User: The target is a bacterial RidA family protein.

Target sequence: MTTRHMPDLGTLDYIPAAAMADLGFSSVVISDGLVFVSGVAPIQGPEFAIVGAGDLGSQCEYVLKVLAGSLESVGSSAREILDITVYLTGTTEIGSKYTEIAPQLAAFVGEDRPTATAVGVTSLFLPEQQIEIRAVAKVSQ

Starting antibody Fv, numbered sequentially along each chain: VH: DVQLQESGPSLVKPSQTLSLTCSVTGDTSNIIFWSWIRKFPGNRLEYMGYVFLDGRARYNPSLKSRISITRDTSKNQYYLDLNSVTTEDTATYYCANGYIVYWGQGTLVTVSA VL: DIVLTQSPATLSVTPGNSVSLSCRASQSVNHYLHWYQQKSHESPRLLIKAASILDSGIPSRFSGSGSGTDFTLSINSVETEDFGMYFCQQYFTTSLTFGGGTKLEIK

Predicted complex (target, then binder):
Amino acid sequence: MTTRHMPDLGTLDYIPAAAMADLGFSSVVISDGLVFVSGVAPIQGPEFAIVGAGDLGSQCEYVLKVLAGSLESVGSSAREILDITVYLTGTTEIGSKYTEIAPQLAAFVGEDRPTATAVGVTSLFLPEQQIEIRAVAKVSQ
Amino acid sequence: DVQLQESGPSLVKPSQTLSLTCSVTGDTSNIIFWSWIRKFPGNRLEYMGYVFLDGRARYNPSLKSRISITRDTSKNQYYLDLNSVTTEDTATYYCANGYIVYWGQGTLVTVSA
Amino acid sequence: DIVLTQSPATLSVTPGNSVSLSCRASQSVNHYLHWYQQKSHESPRLLIKAASILDSGIPSRFSGSGSGTDFTLSINSVETEDFGMYFCQQYFTTSLTFGGGTKLEIK
């Protein structure tokens, strides 16, 4: 059984649910106990404002808050993450960018460490966007 | 900043097509879609629809097959066509960005014989 | 369509006093609700986004609260420049709708 969700994230005011539908994706899909979360971007509100322009740490902080809220809204959490993919803009120095945000990621996932990939890309959805995070989790037992 | 300016006729005869242009200046790099709204005499606002960057449009069901919203990204212009107008279409027409965060200045269109 | 009902239709107030304007939705719109101000012969101006977030450049005497179906715009110590129309608007669905408006006028 598969369900699709657009969580209410309150004052985080993430990408509006209507906008995601028009762009052709759901925020969260649940199938057979697995939780698939669309790539989370540091984009806020109906004006699609970049959060933390020029500041990778601030972008990561917002992205992790949205990811946490999305997981919690469907009965999951960061502890239930099985796999995480981190997209970072840039063709060089990806290791230093990852090292910059690694403490945030480590605190977020805790001791139940997921499988992980970090990869550099030339661009993401908005010109000032430096990070996007996708996750697969399980529902809490 | 983004600036929006409506242009087009101020008077249209019944049964004709009302055609308006929204000209946009400024940084539009994070603008995903553009909307048209109208305000009737008596202060009632009606959302008319929007067009996405890829040219797809979504319309208010009450306007059904009378409305077309299109775009020319090379000119940063967005267009409203409303067919078969009646005097009940007399209103101030606004273009706006996104889910209506910034509004143009508005243009009054009167429909009369 | 989601119907937004604003009350009161007209609110008379003496400058310096505080007021609250109501917007009620026919079904939940979560926090996807904007408040706009429109003065005579001007375009609407965004005041509050996402029910409670003050837009840039809007005076701090404005605030918004609520979620789901019941929303409130509050103006603390109304100033003469605040008189005009106030509209709520939902963006929860792609069929965006507006409330009928509240006229704020001098008493």

All structures and binding outcomes here are computed predictions, not measurements.

What does light Y91G do in CDR-L3?

Advisor: The predicted effect is negative. The tyrosine hydrogen-bonds to target D13 and rests against target P16 and P46. Glycine removes that side chain, and the antibody can no longer be placed reliably.

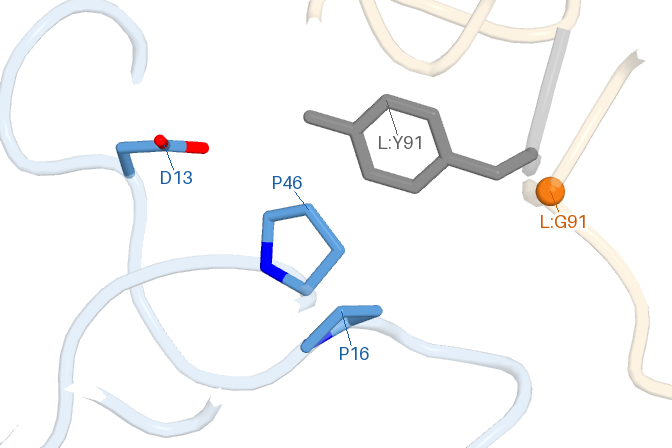
Light Y91G near target D13, P16 and P46, with the old side chain gray, the new residue orange and the target blue. The close-ups each come from a single predicted structure, whose polar contacts are dashed; some don't hold up in repeat predictions, and the text doesn't count them.

User: What about light Y91I?

Advisor: This also has a negative predicted effect, with no dependable binding arrangement. Isoleucine is hydrophobic, but its branched shape probably cannot replace a flat ring against the target prolines.

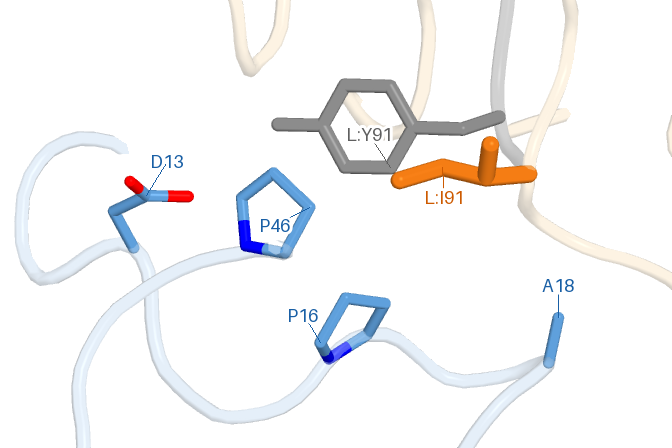
Light Y91I with target D13, P16, A18 and P46.

User: How does light H31R fare in CDR-L1?

Advisor: Its predicted effect is positive, and it becomes the running best. Histidine hydrogen-bonds to target D8 and touches target G10. Arginine lies against both and forms a salt bridge with the aspartate, so its reach and charge plausibly suit this loop.

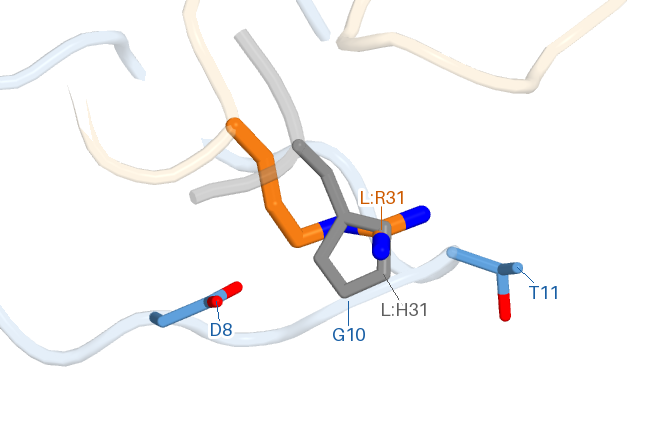
Light H31R with target D8, G10 and T11.

User: On that background, what does light Y91W do?

Advisor: The predicted effect is strongly negative. Tyrosine still sits against target P16 and P46 in the running best, whereas tryptophan leaves the complex uncertain. With glycine and isoleucine also losing, the site seems to need tyrosine's particular size and shape.

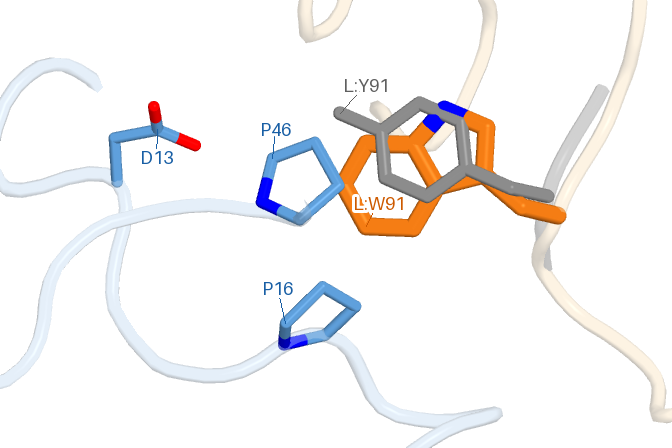
Light Y91W with target D13, P16 and P46.

User: And light Y32F, in CDR-L1?

Advisor: The prediction is neutral, so the substitution is not kept. Either ring contacts target P16 and A17, suggesting the hydroxyl adds little. Light N30 gains a hydrogen bond to the target M6 backbone without evident benefit.

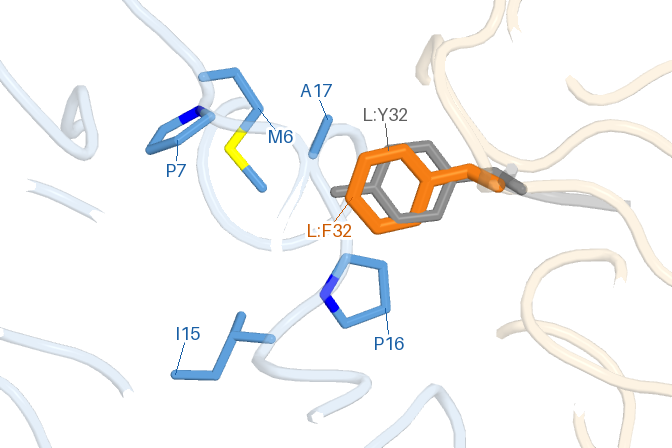
Light Y32F with target M6, P16 and A17.

User: What happens with heavy Y99K in CDR-H3?

Advisor: It has a large negative predicted effect. Tyrosine nestles against target A18, A19 and P46, hydrogen-bonding to target D22 and the target A19 backbone. Lysine yields no trustworthy placement, probably because a flexible, charged chain cannot cover that largely nonpolar patch.

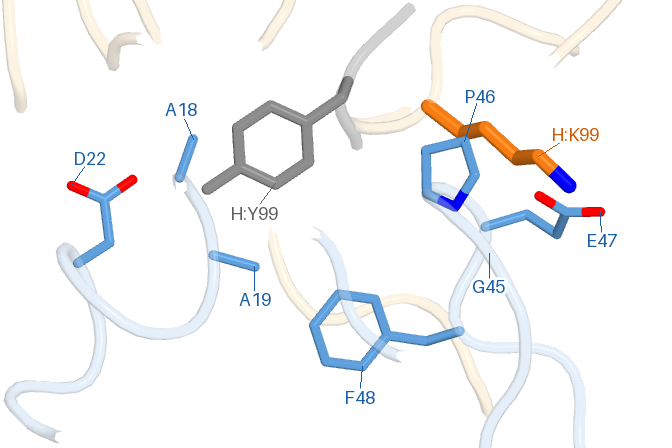
Heavy Y99K laid onto the earlier design's pose, with target A18, A19, D22 and P46.

User: What about heavy V101F, in the same loop?

Advisor: The predicted effect is negative. Like valine, phenylalanine contacts target P46 and E47. Elsewhere, heavy N30, I32 and R56 gain contacts, but light R31 loses its salt bridge and light T94 leaves target D22. The extra bulk may shift how the antibody sits.

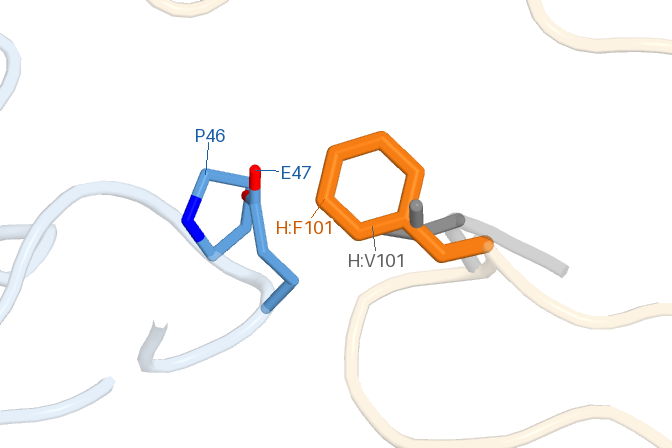
Heavy V101F with target P46 and E47.

User: How does heavy F52K do in CDR-H2?

Advisor: It comes out neutral in the prediction and is not kept. Ring packing against target D22 gives way to a hydrogen bond with that residue's backbone, perhaps an even trade. Among other shifts, light D55 comes near the similarly charged target E47.

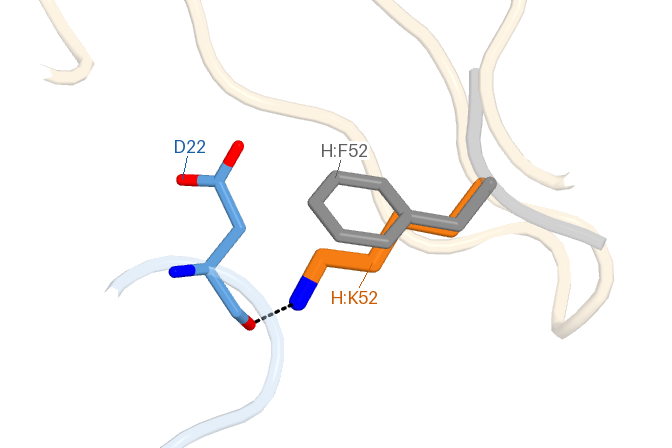
Heavy F52K with target D22.

User: What does light D55M do in CDR-L2?

Advisor: The predicted effect is positive, so it joins light H31R in the running best. Aspartate has no consistent target contact, and methionine only grazes target E47. However, the framework residue light K49 gains a salt bridge to target D13 and packing against target D13 and P46. Removing a negative charge may free that lysine and ease the approach to an acidic surface.

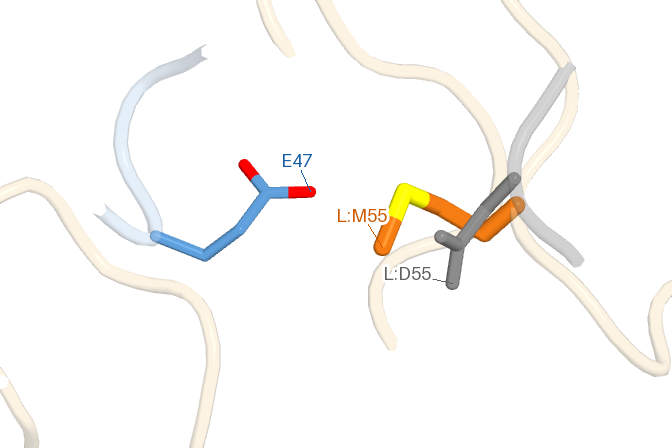
Light D55M with target E47.

User: And light I53V, also in CDR-L2?

Advisor: A strongly negative effect is predicted. Isoleucine leans on target D13, while the shorter valine merely brushes target T11. Light A50 picks up contact with target D13, but apparently cannot make up for isoleucine's reach.

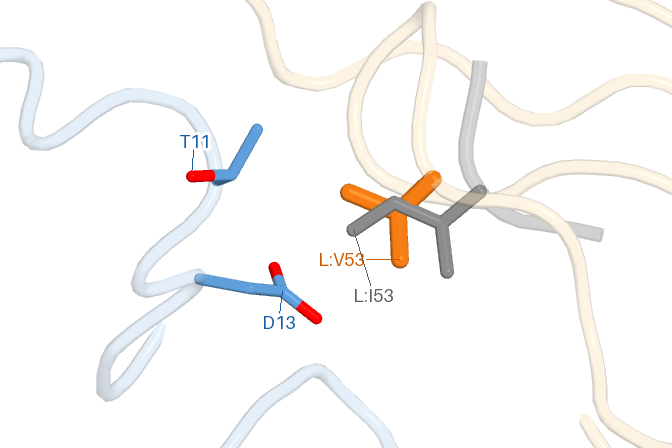
Light I53V with target T11 and D13.

User: What comes of light Y32R?

Advisor: The predicted effect is sharply negative. The ring lying against target P16 and A17 is gone, and no convincing complex emerges. Those nonpolar residues likely suit an aromatic face better than a charged group.

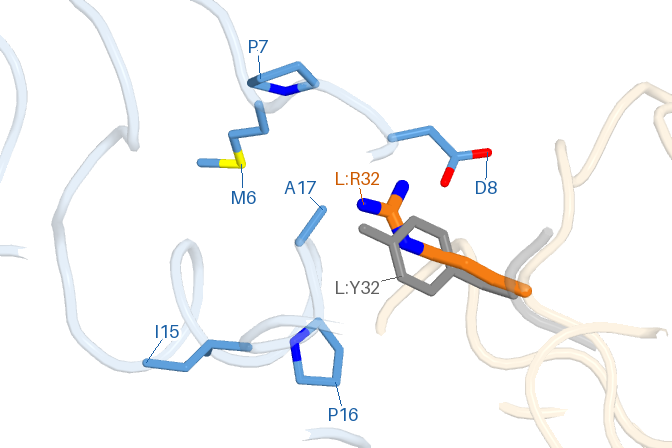
Light Y32R with target M6, D8, P16 and A17.

User: How about heavy V101Y?

Advisor: Here the predicted effect is strongly negative. Tyrosine keeps valine's contact with target E47 but loses target P46, although heavy Y99 gains hydrogen bonds to the target backbone at A18 and A19. Together with the phenylalanine trial, this suggests too little room for a ring.

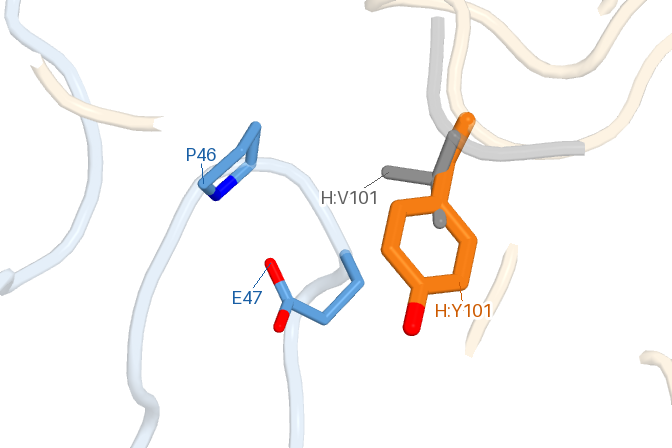
Heavy V101Y with target P46 and E47.

User: What does light H34F do in CDR-L1?

Advisor: Its predicted effect is neutral, and histidine stays. Both rings meet target P46, so histidine's polarity seems dispensable. Heavy Y99 again gains hydrogen bonds to the target backbone without an overall advantage.

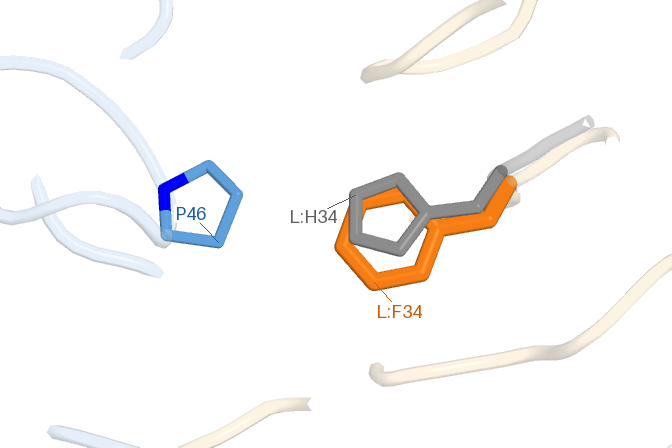
Light H34F with target P46.

User: And heavy R56D in CDR-H2?

Advisor: The prediction is essentially unchanged, so arginine stays. It only skims target D22, and aspartate makes no lasting contact, suggesting a peripheral position. Heavy F33, heavy R58 and light F92 gain contacts, while heavy S29 leaves target P127.

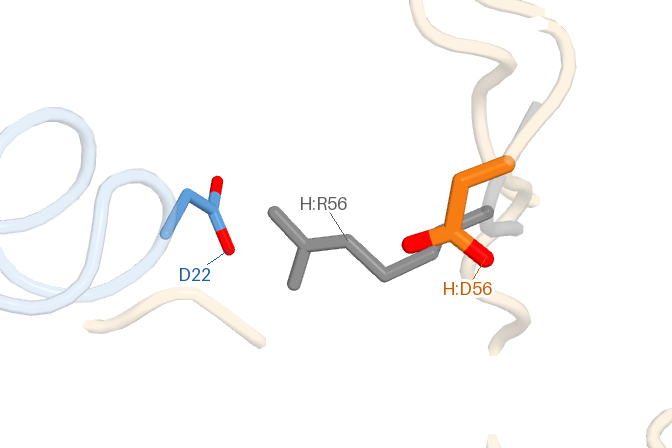
Heavy R56D with target D22.

User: What does light Y32F do on the present running best?

Advisor: The predicted effect is strongly positive, and the substitution is carried forward. Phenylalanine keeps the contacts with target P16 and A17 and adds target M6, while light F92 gains a backbone-to-backbone hydrogen bond with target A18. Losing the hydroxyl may let the ring settle against the methionine, but only in this setting: the same substitution is neutral without light D55M. The contacts do not explain that dependence.

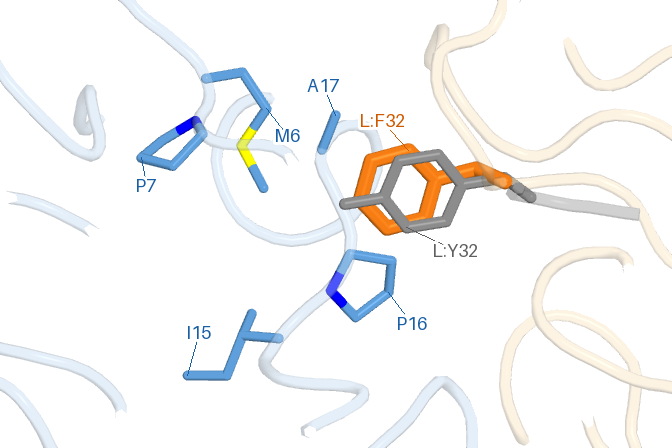
Light Y32F with target M6, P16 and A17.

User: What about heavy G98D in CDR-H3?

Advisor: A negative effect is predicted, so glycine stays. It sits at the fringe of target P46 and E47, whereas aspartate presses against target F48. Heavy Y99 gains a hydrogen bond to the target A19 backbone, but light Y91 loses its backbone bond with target A18. An acid probably fits poorly between a hydrophobic ring and a glutamate.

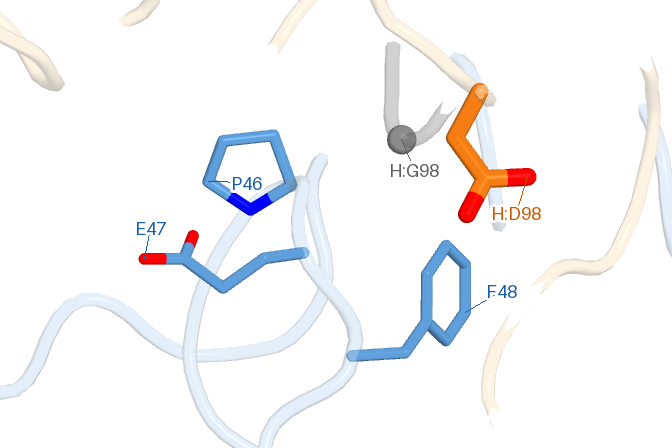
Heavy G98D with target P46, E47 and F48.

User: Which design is best overall?

Advisor: It is light H31R + light Y32F + light D55M, with a strongly positive predicted effect relative to the start.

Final sequence: VH: DVQLQESGPSLVKPSQTLSLTCSVTGDTSNIIFWSWIRKFPGNRLEYMGYVFLDGRARYNPSLKSRISITRDTSKNQYYLDLNSVTTEDTATYYCANGYIVYWGQGTLVTVSA VL: DIVLTQSPATLSVTPGNSVSLSCRASQSVNRFLHWYQQKSHESPRLLIKAASILMSGIPSRFSGSGSGTDFTLSINSVETEDFGMYFCQQYFTTSLTFGGGTKLEIK

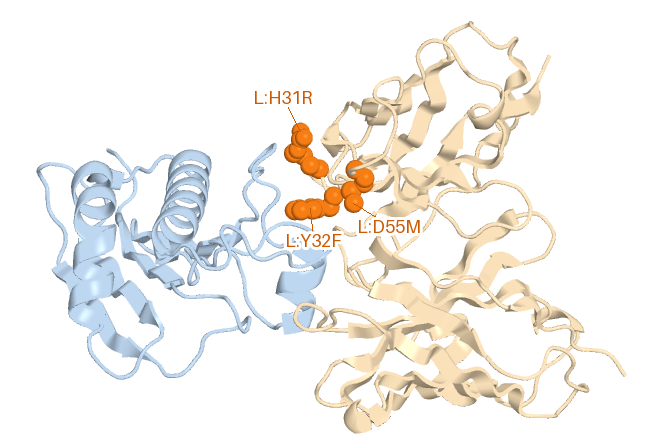
The whole final complex, with the target pale blue, the binder pale orange and side chains that differ from the start as orange spheres.

User: What does this target want from a binder?

Advisor: The predictions favor aromatic rings over the nonpolar surface formed by target P16, A17, A18, A19 and P46. That means tyrosine at light 91 and heavy 99, and phenylalanine at light 32 when light M55 is present.

Around that surface, they favor complementing the target's acids. Light R31 pairs with target D8, and light K49 with target D13 and E47, apparently helped by an uncharged residue at light 55. Heavy Y50 and Y99 hydrogen-bond to target D22.

Aliphatic size matters too, with isoleucine preferred at light 53 and compact valine at heavy 101. Heavy I32 covers target F48 and F125, though no trial tests it. Heavy 52, heavy 56 and light 34 each tolerate the one substitution tried.

The predictions argue against replacing the central rings with charged side chains, shrinking or enlarging light Y91, shortening light I53, putting a ring at heavy 101, or adding an acid at heavy 98.